Side-chain swaps in a nanobody against a Roseibium N-acetyltransferase

The nanobody covered a mixed surface on this N-acetyltransferase: an N-terminal segment bearing a tryptophan, several acidic side chains, and a cluster of leucines and aromatic residues. All structures and binding outcomes here were computed, and none was measured in an experiment.

Target sequence: MFQASGGKWLLEEAREQRVTPEIEIKYAEIGNLEALRQLYLDAFHDEDLYPLVSKLLGGPVPVTSLVADFGGTPVGHVIFTRCTVEPGGVAVALLGPLCVTPGRQKSGIGSALVRSGFDHLKAAVARVFVLGDPKYYARFGFKPDHLVETPCPIPAEWKDAWQSVRLDNGNTAMTGRLIVPDAWNDPSLWSD

Starting nanobody: QVQLQESGGGVVGPGGSLRLACAFSGRISSINAIAWFRQTPGEERDFVAAIDFGDGSTSYGDFVEGRFTITRDNAKNTVNLQMNFLKPEDTADYYCAAKARFKWGPAPTYWGQGTQVTVSS

This is the structural model for those sequences.
Amino acid sequence: MFQASGGKWLLEEAREQRVTPEIEIKYAEIGNLEALRQLYLDAFHDEDLYPLVSKLLGGPVPVTSLVADFGGTPVGHVIFTRCTVEPGGVAVALLGPLCVTPGRQKSGIGSALVRSGFDHLKAAVARVFVLGDPKYYARFGFKPDHLVETPCPIPAEWKDAWQSVRLDNGNTAMTGRLIVPDAWNDPSLWSD
Amino acid sequence: QVQLQESGGGVVGPGGSLRLACAFSGRISSINAIAWFRQTPGEERDFVAAIDFGDGSTSYGDFVEGRFTITRDNAKNTVNLQMNFLKPEDTADYYCAAKARFKWGPAPTYWGQGTQVTVSS
Repeated sequence: MFQASGGKWLLEEAREQRVTPEIEIKYAEIGNLEALRQLYLDAFHDEDLYPLVSKLLGGPVPVTSLVADFGGTPVGHVIFTRCTVEPGGVAVALLGPLCVTPGRQKSGIGSALVRSGFDHLKAAVARVFVLGDPKYYARFGFKPDHLVETPCPIPAEWKDAWQSVRLDNGNTAMTGRLIVPDAWNDPSLWSD
Repeated sequence: QVQLQESGGGVVGPGGSLRLACAFSGRISSINAIAWFRQTPGEERDFVAAIDFGDGSTSYGDFVEGRFTITRDNAKNTVNLQMNFLKPEDTADYYCAAKARFKWGPAPTYWGQGTQVTVSS
């Protein structure tokens, strides 16, 4: 029987695909919390992100929190945090974290989460921001943003990783500074 | 970002040896694993070997048959592929790949530019 150890690597490199019908994207619920804690431990071994997640889910600030559910088990999670850009108080969102279980071989779970989040937000916010790898996020229309400042300094080499995408149909440039809830005002989230 | 640069490719006769190196730089603390792949024109990339940065475990493609060894050199920030008993079938472009997480998102794959290995009689 042939078994290729590298199949996990190759499957993760598969072209973006639509998720199977067994995957349902839905709002995260209180009953998901223990499973989410495990999902983050499995996905983010080198940085403990669950404290951030816990603050965002338990805090007063509106978030859009979506899970990708497979047969009652969360296999992905994304948070969009409601923020503003000042001056002007323009409603926007910050995408993060985005988490997909390492053991899933199906591509497209992260994409489904992000695109579903955009659908939930397009009537409420003008733009979504992310600090993330352009190689991954460009598929969603994110482009480097050099006009809206991050809430904390980022290394200069990350300037193109600070990205945004417009959700409304306007074309007016947005400038200013992203104003985030206290949970996001930790400089370590914005640097190494 | 993570940058990868392969070296060590060349021409050898059957049964010969080569040592490939993958130099990694940039956000190296974010690297979860490094692997070698190979590709012949018109074909998909084949998995050769991988090393996990968390627990040091290694894995190999079936065609390796014990002929290759992957190791990590922490002092030089390289992952090396020792290739012994080379066969004409091993002729390919060899690519280094890294899985590296960036902050609060997925761990995409970064690829090097490749180094050619030619095994000719």

Residues are numbered sequentially along each chain, without an antibody numbering scheme. At the start, the binder's CDR3 loop supplied most contacts, while its framework residue F37 and CDR1 residues A33 and A35 lay against target W9. Each design was built from, and compared with, the working design, meaning the best so far.

Design 1. Three CDR3 swaps, R to N at position 101, K to Q at 103 and W to M at 104, were predicted to be strongly deleterious. Binder R101 had formed salt bridges with target D46 and E47, and binder K103 with E47. Binder W104 had packed among target L49, P97, L131, W184 and W190. No reliable pose emerged, plausibly because two positive charges and a large ring went together.

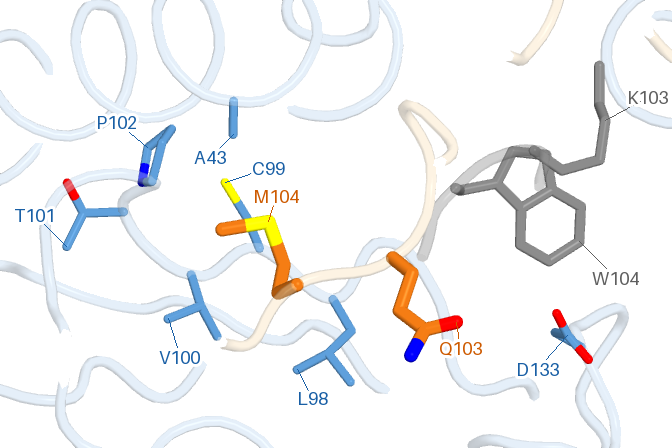
The swaps at 103 and 104 overlaid on the earlier pose near target L98, C99 and D133, with old side chains gray, new ones orange and target residues blue. These views use one predicted model apiece and draw its polar contacts as dashes; some don't hold up in repeat predictions, and the text doesn't count them.

Design 2. With S to R at position 30 in CDR1 and T to A at 109 in CDR3, predicted affinity was lower. Binder S30 had only grazed target D46, and binder T109 had hydrogen-bonded to target K135 through its backbone, which alanine retains. The new pose was uncertain, and the old contacts did not explain the loss.

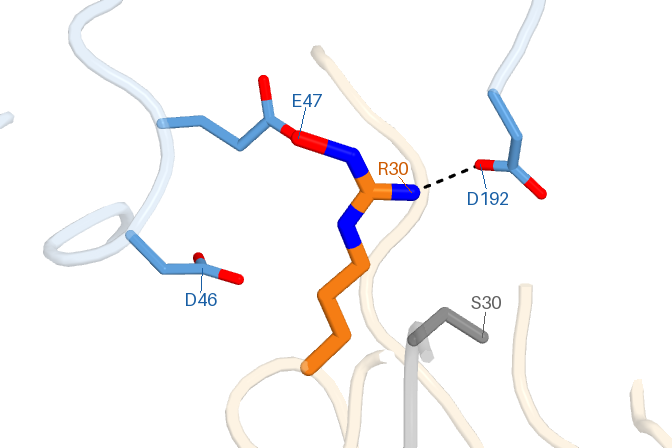
S to R at position 30, with target D46, E47 and D192.

Design 3. Swapping K to F at position 99 and F to I at 102, both in CDR3, gave a design that ranked lower. Binder K99 had rested on target W9 and paired with E12, while binder F102 had packed against target L131, G132, D133, W158 and A161. The lost charge or isoleucine's branching near the backbone may have mattered, but no dependable pose distinguished them.

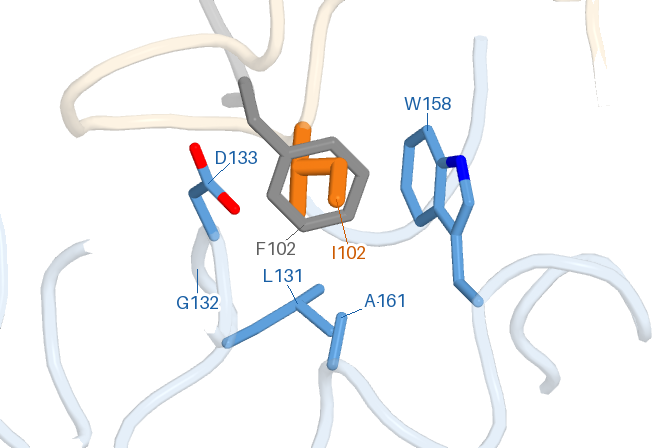
F to I at position 102, with target L131, W158 and A161.

Design 4. W to I at position 104 and P to L at 106, in CDR3, were together predicted to be deleterious. Isoleucine probably could not fill the tryptophan's hydrophobic site. Binder P106 had touched target L98 and Y136, but where the leucine settled was unclear because the binder could not be placed reliably.

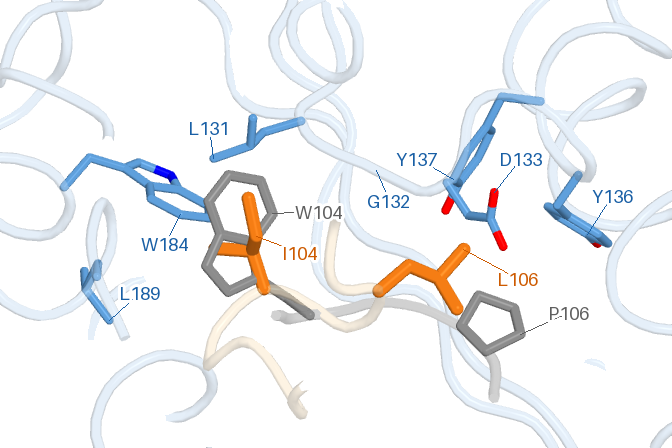
The swaps at 104 and 106, with target L131, Y136 and W184.

Design 5. This design combined S to G at position 59 in CDR2 with F to W at 102 and Y to I at 110 in CDR3, and it ranked lower. Binder S59 had only brushed target S5. Tryptophan may have crowded the site beside target W158, and isoleucine lacked the hydroxyl available to binder Y110 for its hydrogen bond with target D133. The pose remained unresolved.

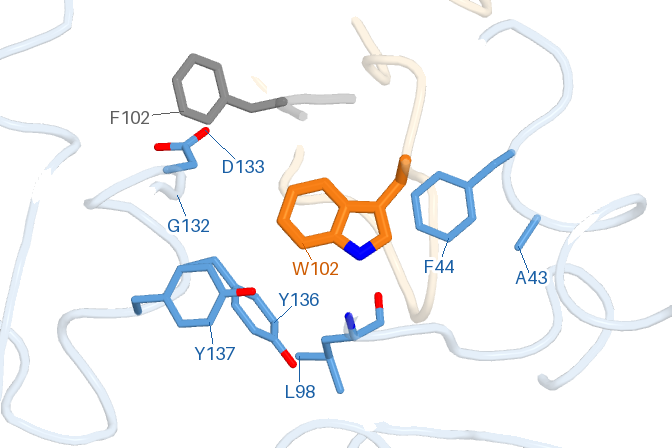
F to W at position 102 overlaid on the earlier pose, with target F44, G132 and Y136.

Design 6. K to Q at position 99, F to W at 102 and P to Y at 106 lowered predicted affinity. Glutamine gave up the charge that had paired with target E12, and the other swaps enlarged two CDR3 residues already touching the target. Crowding was possible, though there was no trustworthy pose to check.

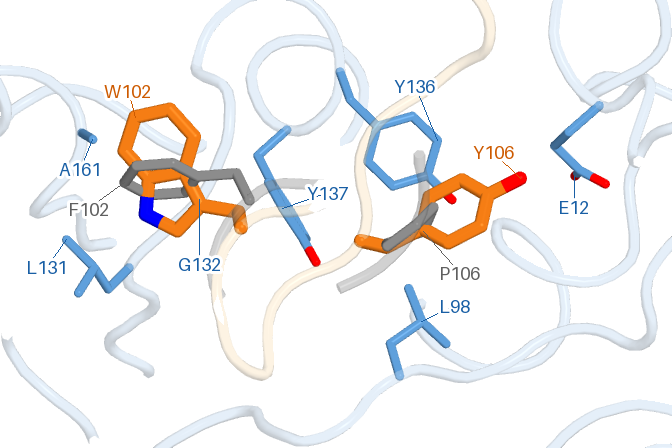
The swaps at 102 and 106, with target L98, L131 and Y136.

Design 7. G to R at position 54 in CDR2 and F to L at 102 were predicted to be beneficial. Binder G54 had made no lasting contact, whereas arginine reached target D46 and formed a salt bridge. Leucine kept the packing on target L131, G132, W158 and A161, giving up only D133. In CDR1, binder R27 gained a salt bridge with target D133, and binder S29 and S30 gained hydrogen bonds to target E157 and W158. Neither swap could be credited alone, and both entered the working design.

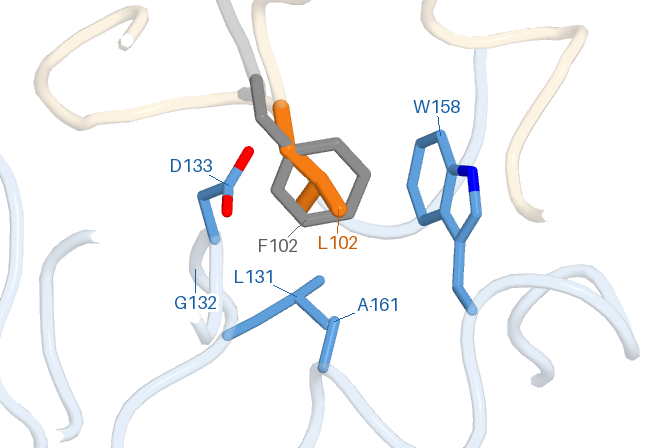
F to L at position 102, with target L131, G132, W158 and A161.

Design 8. After R to K at position 101 and Y to S at 110, the design ranked far lower. Binder R101 had packed on target F44 and paired with E47. Lysine kept the charge but lacked arginine's flat, multiply hydrogen-bonding tip. Serine was probably too short to replace binder Y110 against target D133 and K135. No convincing pose was found.

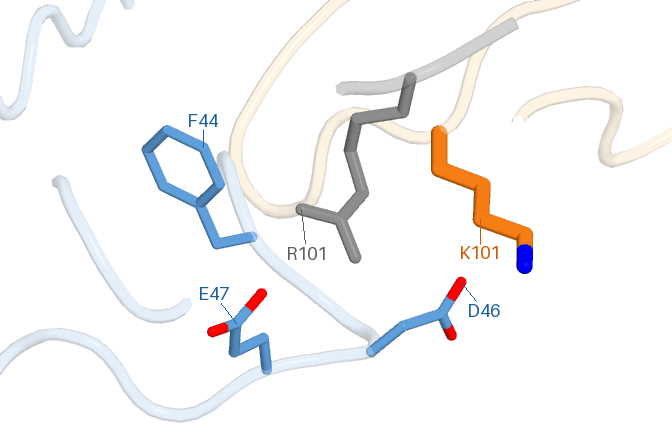
R to K at position 101 overlaid on the earlier pose, with target F44, D46 and E47.

Design 9. Predicted affinity was higher with I to M at position 34 in CDR1, R to M at 54 and P to I at 108 in CDR3. Binder residue 34 stayed marginal to target W9, and binder M54 still packed on target D46, without the salt bridge. Binder I108 added target Y136 to proline's contacts with D133 and K135. That packing may have outweighed the losses, which included the hydrogen bonds from binder S29 and S30. All three swaps were carried forward.

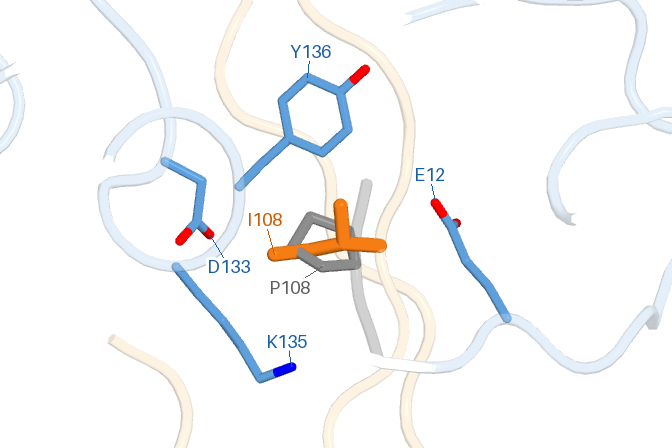
P to I at position 108, with target D133, K135 and Y136.

Design 10. S to Q at position 59, K to L at 103 and W to F at 104 were predicted to be strongly deleterious. Binder S59 had been peripheral, but binder K103 had paired with target E47 and hydrogen-bonded to the backbone of S188 and S191. A leucine side chain could do neither, and phenylalanine offered less surface to target L131, W184 and W190. Either loss might explain the lack of a credible pose.

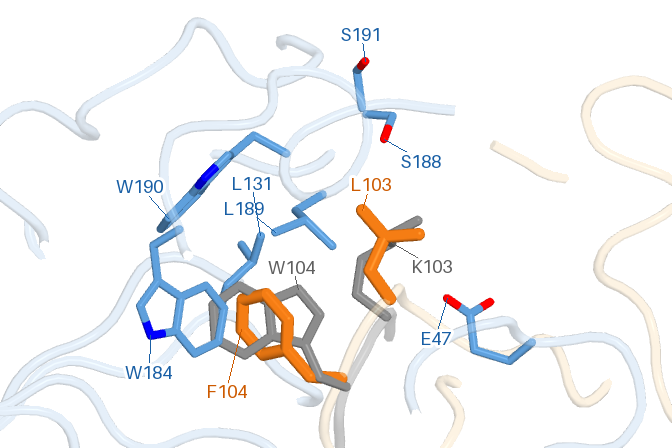
The swaps at 103 and 104, with target E47, W184 and W190.

Design 11. The combination of M to W at position 54, L to H at 102 and Y to S at 110 ranked far lower. The pose shifted, and binder W54 touched target H45 instead of D46. Binder H102 placed a polar ring against target L131, G132 and W158, while binder S110 lost tyrosine's contacts with target D133 and K135. Both seemed poor trades, although neither was isolated.

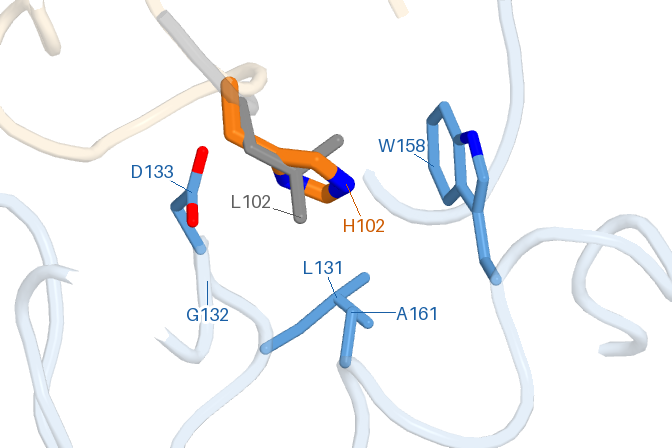
L to H at position 102, with target L131, G132 and W158.

Design 12. M to G at position 54, K to R at 99 and I to L at 108 gave much lower predicted affinity. Binder R99 stayed on target W9 and added a salt bridge with E12. However, binder G54 no longer reached target D46, and binder L108 and Y110 both lost target K135. The lost packing may have outweighed the new charge pair.

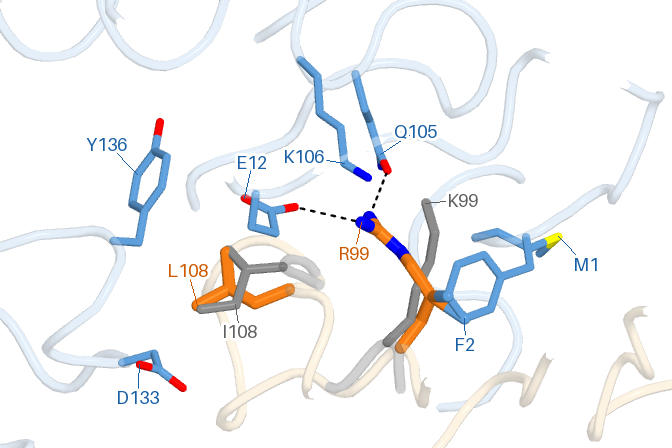
The swaps at 99 and 108, with target E12, D133 and Y136.

Design 13. With N to L at position 32 in CDR1, M to R at 54 and P to D at 106, the design ranked higher. The pose shifted, binder R54 regained its salt bridge with target D46, and binder L32 just grazed target F2. Binder D106 exchanged proline's packing on target L98 and Y136 for hydrogen bonds to the backbone of F2 and D133, despite the nearby negative charge of D133. Binder R27 paired with target E157 and framework E44 with target R15, while binder R101 left target F44 and D46. The gain may have reflected this whole rearrangement, and all three swaps joined the working design.

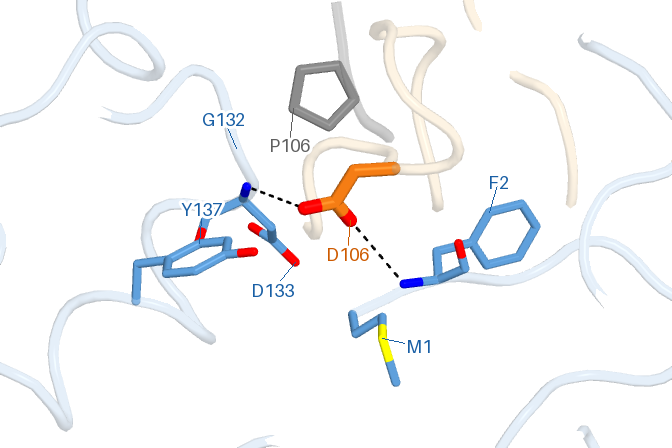
P to D at position 106, with the old binder overlaid on the new pose near target F2, G132 and D133.

Design 14. K to Q at position 99 and K to T at 103 were predicted to be strongly deleterious. Binder K99 had by now paired with target D133, and binder K103 with target E47. Both replacements formed hydrogen bonds, including one from threonine to target E47, but both salt bridges vanished, as did binder T109's contact with target K135. Neutral hydrogen bonds apparently did not compensate.

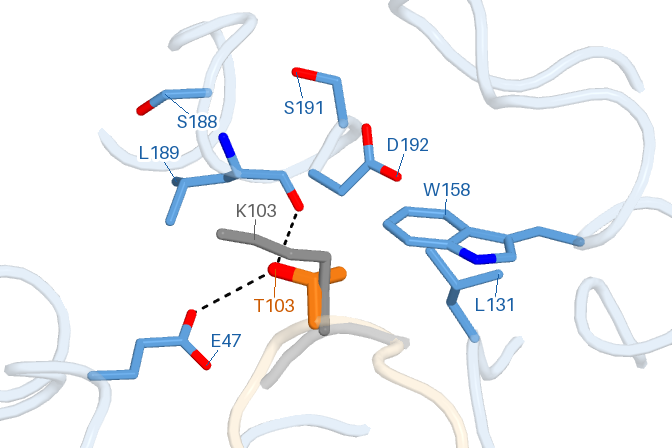
K to T at position 103, with target E47, W158 and L189.

Design 15. Predicted affinity was far lower after S to N at position 59 and K to Y at 99. Binder N59 lost serine's hydrogen bond to the backbone of target G7. Binder Y99 kept the packing on target F2 and W9 but offered D133 only a hydrogen bond. The pose shifted and framework F37 and F47 left target W9, suggesting a disturbance beyond the swapped residues.

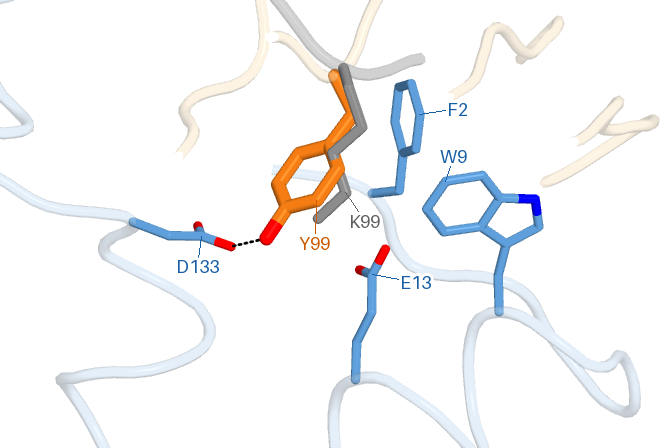
K to Y at position 99, with target F2, W9 and D133.

Design 13 was the best overall, ranking far higher than the start with a confidently predicted interface. It carried L32, M34, R54, L102, D106 and I108.

Final nanobody: QVQLQESGGGVVGPGGSLRLACAFSGRISSILAMAWFRQTPGEERDFVAAIDFRDGSTSYGDFVEGRFTITRDNAKNTVNLQMNFLKPEDTADYYCAAKARLKWGDAITYWGQGTQVTVSS

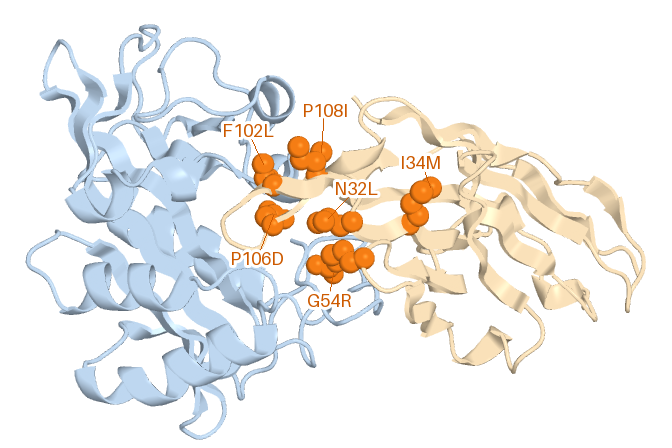
The final complex, with the target pale blue, the binder pale orange and side chains that differ from the start as orange spheres.

Because swaps always came in groups, the preferences at single positions remained inferences. The predictions favored a hydrophobic CDR3 center, with binder W104 among target L94, L131, W184 and W190 and binder L102 against target L131 and W158. Around it they favored positive side chains facing acids: binder K99 with target D133, R101 with target D192, K103 with target E47 and R54 with target D46, although methionine also served at 54. Target W9 was covered by binder F37, F47 and nearby alanines. Binder S59 and D106 supplied hydrogen bonds to the target backbone, and isoleucine appeared to suit 108.

The swaps to avoid, on these predictions, were those that shrank binder W104 or Y110, replaced K99, R101 or K103 even with a like charge, or put tryptophan, histidine or isoleucine at 102 or a large hydrophobic side chain at 106.